Designing a nanobody against a chromo domain-containing protein

A tryptophan sits on one of the strands that form the binding site, in the company of other aromatic, aliphatic and acidic side chains. The target is a chromo domain-containing protein from Gemmatimonadota, possibly just one domain of it, and the binder is a 116-residue nanobody. All structures and outcomes here come from computation, and none has been measured.

Target sequence: MKDATLGGYIREHERPPAFEGRDGDSYTVEIITELSDEGTWCAYLFFLRWEGDEPIGHVESEYLVEAATEAAVRAEVGKLTLHEVRRVLDGLVSG

Starting nanobody: QVQLQESGGGLVQPGGSLRLSCAASGDISSFIIMGWYRQSPGKQRELVATIIVYTQIYHVYSVKGRFTISRENAKNAWYLQMNSLKPEDTGVYYCHAVRRGQPDSWGQGTQVTVSS

Computed backbone of the complex, before any changes:
Amino acid sequence: MKDATLGGYIREHERPPAFEGRDGDSYTVEIITELSDEGTWCAYLFFLRWEGDEPIGHVESEYLVEAATEAAVRAEVGKLTLHEVRRVLDGLVSG
Amino acid sequence: QVQLQESGGGLVQPGGSLRLSCAASGDISSFIIMGWYRQSPGKQRELVATIIVYTQIYHVYSVKGRFTISRENAKNAWYLQMNSLKPEDTGVYYCHAVRRGQPDSWGQGTQVTVSS
Repeated sequence: MKDATLGGYIREHERPPAFEGRDGDSYTVEIITELSDEGTWCAYLFFLRWEGDEPIGHVESEYLVEAATEAAVRAEVGKLTLHEVRRVLDGLVSG
Repeated sequence: QVQLQESGGGLVQPGGSLRLSCAASGDISSFIIMGWYRQSPGKQRELVATIIVYTQIYHVYSVKGRFTISRENAKNAWYLQMNSLKPEDTGVYYCHAVRRGQPDSWGQGTQVTVSS
């Protein structure tokens, strides 16, 4: 059992973690940051769906965090545990 | 929905080069995927190359160091530089984009024909 965070996993392994969603498909996750027109940064989770080594689809969370800097929003989303990230994925792929 | 327009296709001899361009109707700095697919006669559309945000690049087997994908945010465009072209690269090439909260966007395609 590991309570690793998303940010910690990426830092340690230098690659995104992979999950099996409740739909049975394989996904990798990225933290996406964007600068808004108002000058604040937002962040969300982007999941890429895989068949073998080919990306075949994607799902995205809502914006999860807003802050003044890119580093701040990335760090805040990176505090999510891998279990929490999986729950986000499962919520996106359940009909 | 973002609109995409390909250009740069054409007829070229084996061993030649082409540079495909995809122009987007929106600011591509917000795109999370910018890519190229191709479809050869009688085959399904296949991924050629893609940029996933933060410069992660995924290549299919067929790229083998001959093709290079790149982007130019200032021009709202991305490119596929195709070198050492072979007859099997013949097909219709489509640009592909993903922006959060929108359906995938596709161009209408540009023909690439590699023939002597």

Residues are numbered sequentially along each chain, without an antibody numbering scheme. Each design is compared with the parent sequence, meaning the best one so far.

What happens when the binder's Arg100, in CDR3, is changed to His? The design ranks higher. Arginine lies against the target's Tyr44, Glu62 and Tyr63 and hydrogen-bonds to the backbone of Ser61. Histidine keeps all of this and adds Glu60, while the binder's Ile52 gains contact with target Phe46. A compact ring may fit beside the tyrosines better than a long, flexible chain. His100 is carried forward.

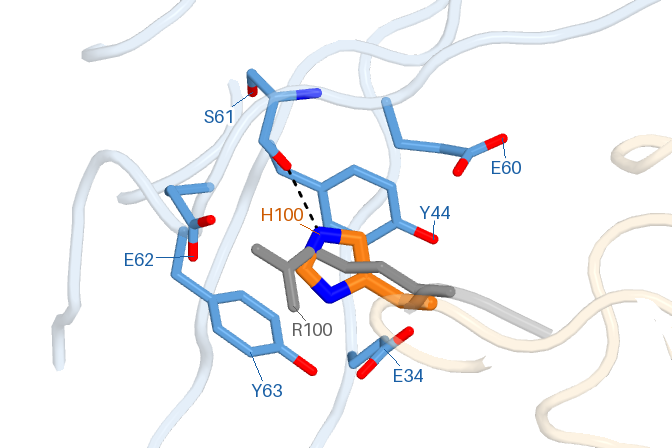
Arg100 to His, with the old side chain in gray, the new one in orange, and target residues including Tyr44, Glu62 and Tyr63 in blue. These views use one predicted model apiece and draw its polar contacts as dashes; a bond that most other predictions lack is treated as absent in the text.

How does Val98 to Thr, also in CDR3, compare? It ranks lower, and valine stays. Both side chains touch the target's His58, so the contacts do not explain the drop. Trading a methyl for a hydroxyl may make that contact less favorable.

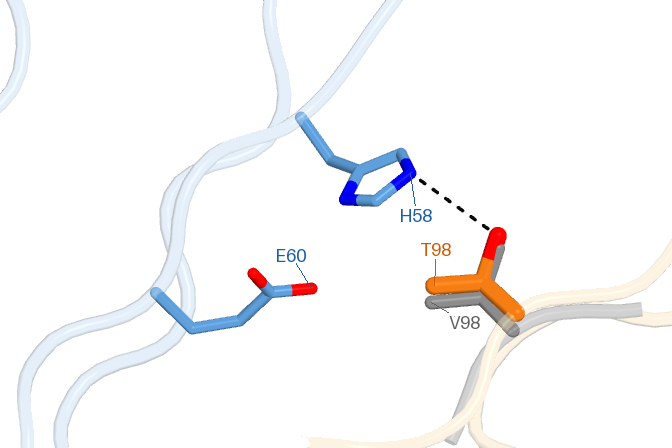
Val98 to Thr near target His58 and Glu60.

What does Ile57 to Pro do in CDR2? This design ranks higher, and Pro57 joins the parent sequence. Neither residue has a lasting contact with the target. Nearby, the binder's Val53 loses target Ile32, and its Tyr54 loses a hydrogen bond to the backbone of target Ile31. These losses cannot account for the gain, though proline may help by restricting the loop's shape.

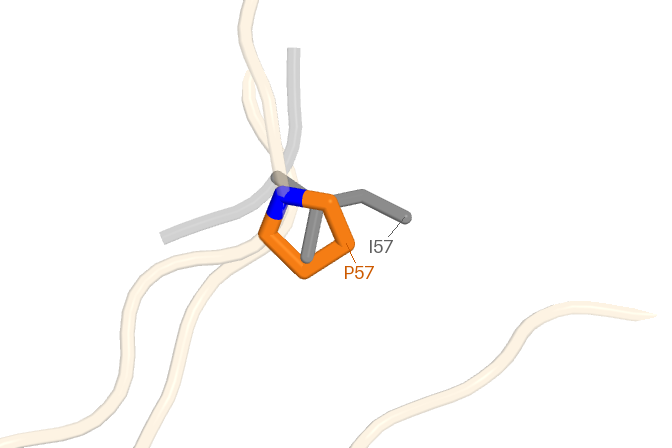
Ile57 to Pro, with no target residue close enough to be drawn.

How does the binder fare with Tyr54 to Asp in CDR2? It ranks lower. Tyrosine rests against the target's Glu30 and Ile32, whereas aspartate only grazes Ile31 and Ile32. The binder's Tyr58 also loses its hydrogen bond to target Glu54. A short, charged side chain probably cannot cover the same surface, and Tyr54 remains.

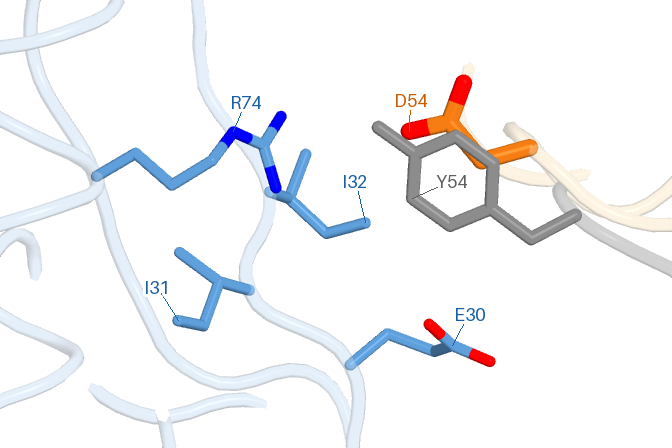
Tyr54 to Asp near target Glu30, Ile31, Ile32 and Arg74.

With Pro57 in place, what comes of His100 to Arg? The result ranks far lower. Histidine contacts the target's Tyr44, Glu60, Glu62 and Tyr63, with hydrogen bonds to Tyr63 and the Ser61 backbone. With arginine, the complex cannot be modelled with confidence, so there are no new contacts to compare. His100 is kept.

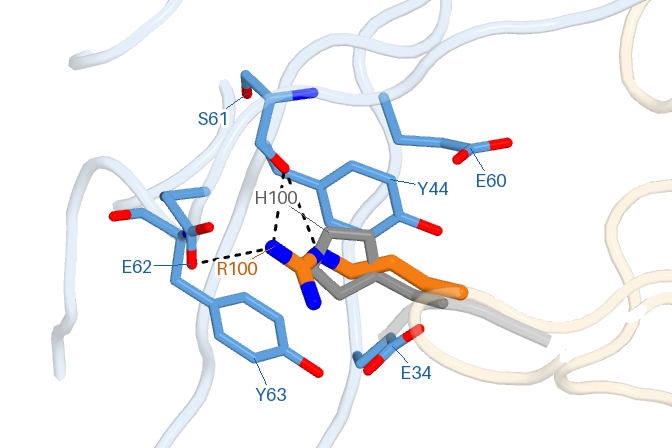
His100 to Arg near target Tyr44, Glu60, Ser61, Glu62 and Tyr63.

Where does Ile52 to Leu, in CDR2, place the design? Far lower than the parent sequence, which keeps isoleucine. Ile52 sits against a hydrophobic patch made by the target's Phe46, Leu48 and Pro55, while the leucine design has no reliable predicted binding mode. The two residues are the same size but branch at different carbons, suggesting that shape matters here.

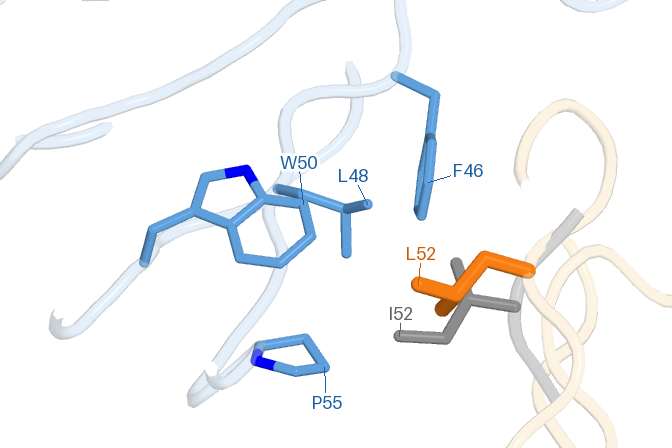
Ile52 to Leu near target Phe46, Leu48, Trp50 and Pro55.

And Ile52 to Val? This ranks lower and is set aside. Valine still meets the target's Phe46 and Leu48 but no longer reaches Pro55, although the binder's framework residue Leu47 gains target Glu54. Valine branches like isoleucine but is one carbon shorter, which may explain why it preserves part of the fit.

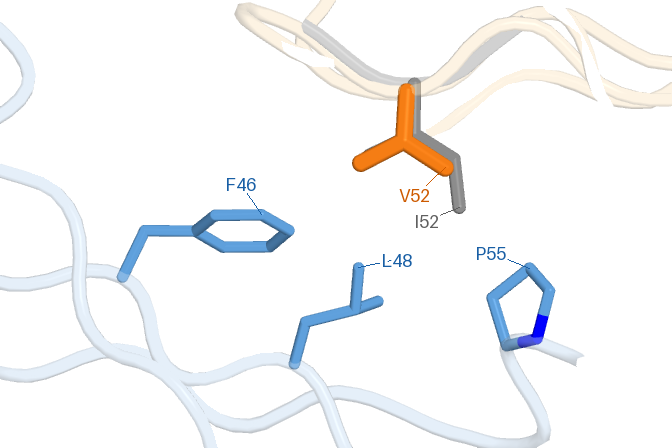
Ile52 to Val near target Phe46, Leu48 and Pro55.

What is the effect of Ser30 to Arg in CDR1? The mutation lifts the design to a higher rank. Serine makes no consistent contact, but arginine forms a salt bridge with the target's Asp37 and a hydrogen bond to the backbone of Leu35. Its length and positive charge appear to extend the interface to an unused acidic residue. Arg30 is carried forward.

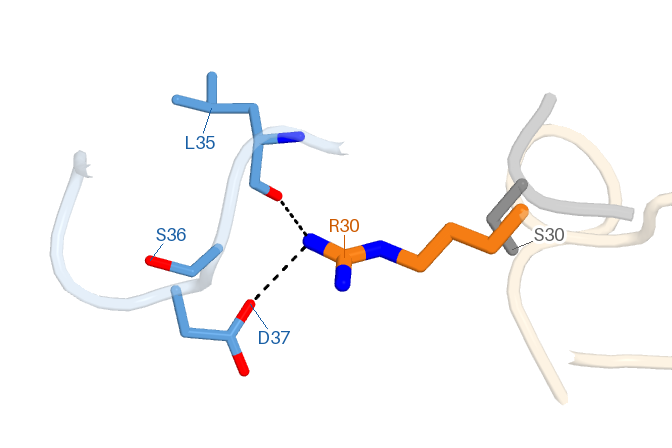
Ser30 to Arg near target Leu35, Ser36 and Asp37.

What follows from Tyr58 to His in the binder's CDR2? The design ranks far lower, so tyrosine stays. Tyr58 lies along the target's Asp53, Glu54 and Pro55 and hydrogen-bonds to Glu54. Histidine retains only Pro55, and the binder's Val53 loses target Phe46. The smaller, more polar ring probably covers too little of this stretch.

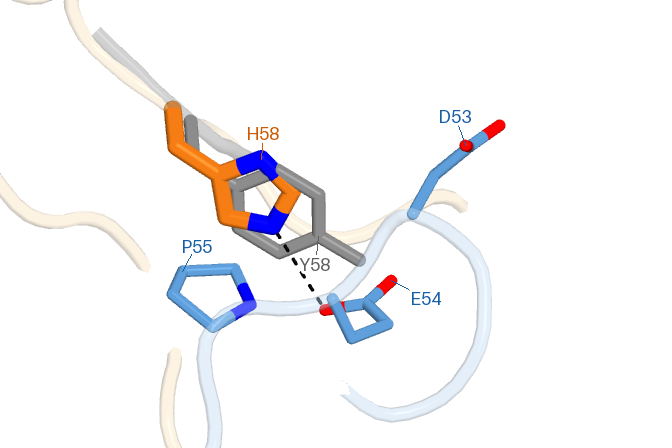
Binder Tyr58 to His near target Asp53, Glu54 and Pro55.

How does Val98 to Lys turn out? It ranks about level, and the parent sequence is unchanged. Lysine keeps the contact with the target's His58 and adds a salt bridge to Glu60, which also gains a hydrogen bond from the backbone of binder Gly101. However, the binder's Ile32 loses target Glu60, and its Ile52 and Val53 both lose target Phe46. The polar gains may simply offset the lost packing.

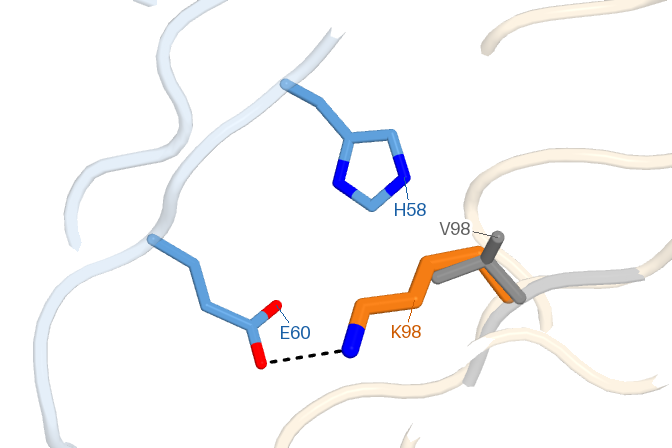
Val98 to Lys near target His58 and Glu60.

What does His100 to Arg give now that the binder carries Arg30? Again, a design that ranks far lower and is dropped. This time arginine is modelled against the target's Tyr44, Glu60 and Tyr63, keeping the Ser61 backbone bond and forming a salt bridge with Glu62. Histidine's hydrogen bond to Tyr63 is gone, as is the one from binder Asp104 to target His58. Charge pairing seems unable to replace the fit of the ring.

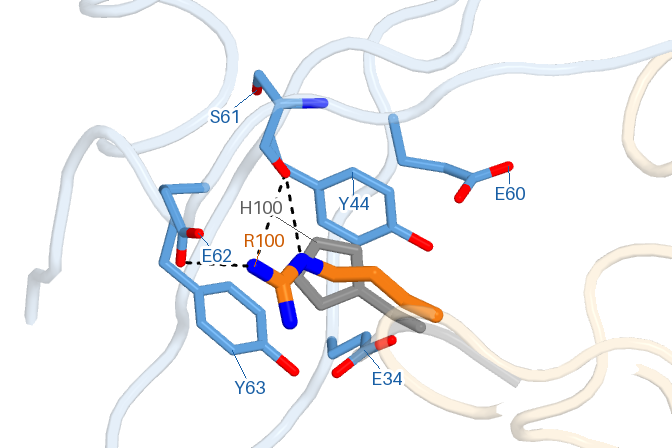
His100 to Arg near target Tyr44, Glu60, Ser61, Glu62 and Tyr63.

What about Tyr54 to Phe? It ranks lower, leaving tyrosine in place. Phenylalanine holds on to the target's Ile32 but gives up Glu30. The binder's Ile32 trades target Glu60 for Tyr44, its Val53 loses target Phe46, and its Tyr58 loses the bond to target Glu54. Since only a hydroxyl is removed, that group may help position the ring and the surrounding loop.

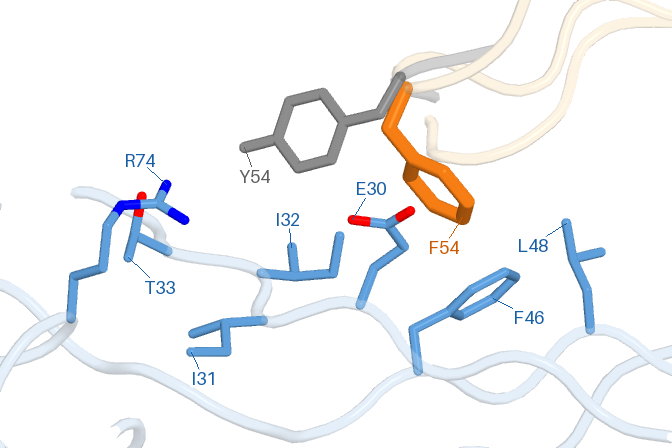
Tyr54 to Phe near target Glu30, Ile32 and Arg74.

How does Tyr54 to Asp perform alongside Arg30? Here too it ranks lower and is not kept. In place of tyrosine's packing against the target's Glu30 and Ile32, aspartate brings a negative charge close to Glu30. Repulsion probably adds to the cost of losing the ring, even though the binder's Val53 picks up target Ile32.

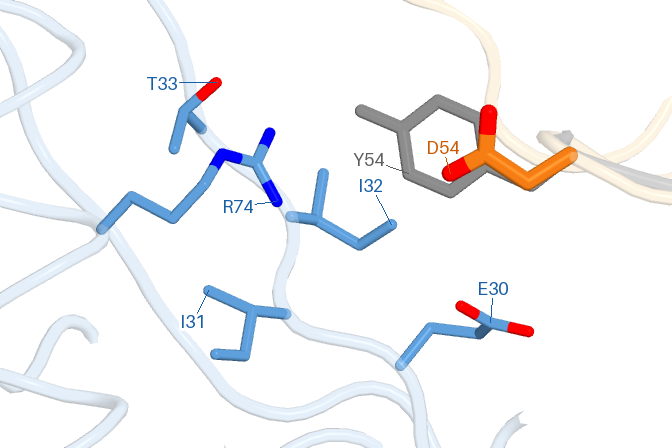
Tyr54 to Asp near target Glu30, Ile32 and Arg74.

What happens with Tyr58 to Phe in the binder? The rank is essentially unchanged, and Tyr58 is retained. Phenylalanine covers the same target residues, Asp53, Glu54 and Pro55, without the hydrogen bond to Glu54. The binder's His100 also loses its bond to target Tyr63. Together with the histidine result at position 58, this suggests that the six-membered ring matters more than its hydroxyl.

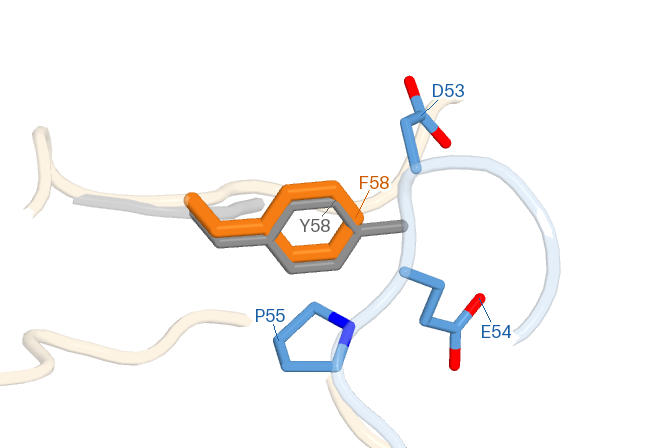
Binder Tyr58 to Phe near target Asp53, Glu54 and Pro55.

How does Thr55 to Arg, in CDR2, affect the design? It ranks higher and becomes the parent sequence. Threonine only brushes the target's Leu48. Arginine lies across Leu48 and Trp50, hydrogen-bonds to Thr28 and forms a salt bridge with Glu30. Elsewhere, binder Leu47 gains target Pro55, while the hydrogen bonds from binder Tyr58 to target Glu54 and from binder His100 to target Tyr63 disappear. Arginine likely suits this spot because its stem covers nonpolar surface while its tip reaches polar partners.

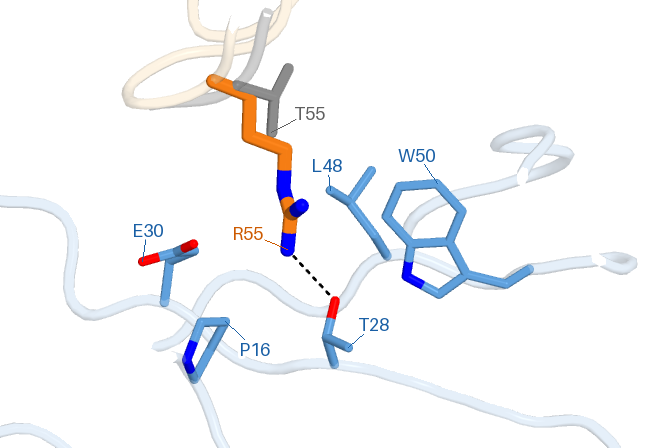
Thr55 to Arg near target Thr28, Glu30, Leu48 and Trp50.

What does Val53 to Gly do in CDR2? The design ranks lower, so valine stays. Val53 touches the target's Phe46, whereas glycine has no persistent contact. The binder's Ile32 shifts from target Glu60 to target Ile32, and its Tyr54 gains a hydrogen bond to the backbone of target Thr33. These changes apparently fail to make up for the missing side chain, and glycine may also loosen the loop.

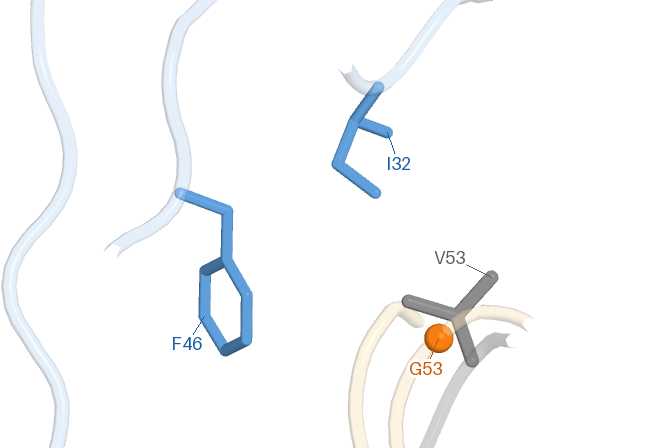
Val53 to Gly near target Ile32 and Phe46.

The best design overall combines Ser30 to Arg, Thr55 to Arg, Ile57 to Pro and Arg100 to His. It ranks far higher than the starting nanobody, and its interface is predicted with confidence.

Final nanobody: QVQLQESGGGLVQPGGSLRLSCAASGDISRFIIMGWYRQSPGKQRELVATIIVYRQPYHVYSVKGRFTISRENAKNAWYLQMNSLKPEDTGVYYCHAVRHGQPDSWGQGTQVTVSS

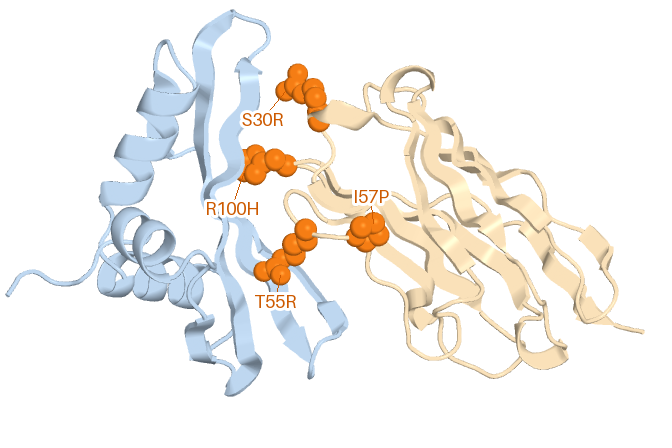
The final complex, with the target in pale blue, the binder in pale orange and the side chains that differ from the start as orange spheres.

For this target, the predictions favor a hydrophobic center, with binder Ile32, Ile33, Ile52 and Val53 gathered on target Phe46. Around it, they favor tyrosine at binder position 54 against target Glu30, Ile32 and Arg74, and tyrosine or phenylalanine at 58 along target Asp53 to Pro55. In CDR3, they prefer histidine at 100 beside target Tyr44 and Tyr63, and valine at 98 against target His58, with lysine about equal. Arginine is favored at 30 and 55, where it reaches target Asp37 and Glu30 respectively, and proline at 57 helps without a steady contact.

The predictions argue against leucine or valine at binder position 52, glycine at 53, aspartate or phenylalanine at 54, histidine at 58, threonine at 98 and arginine at 100. On this acidic surface, they reward positive charge where it adds contacts at a little-used position, but not where it displaces a residue that already fits.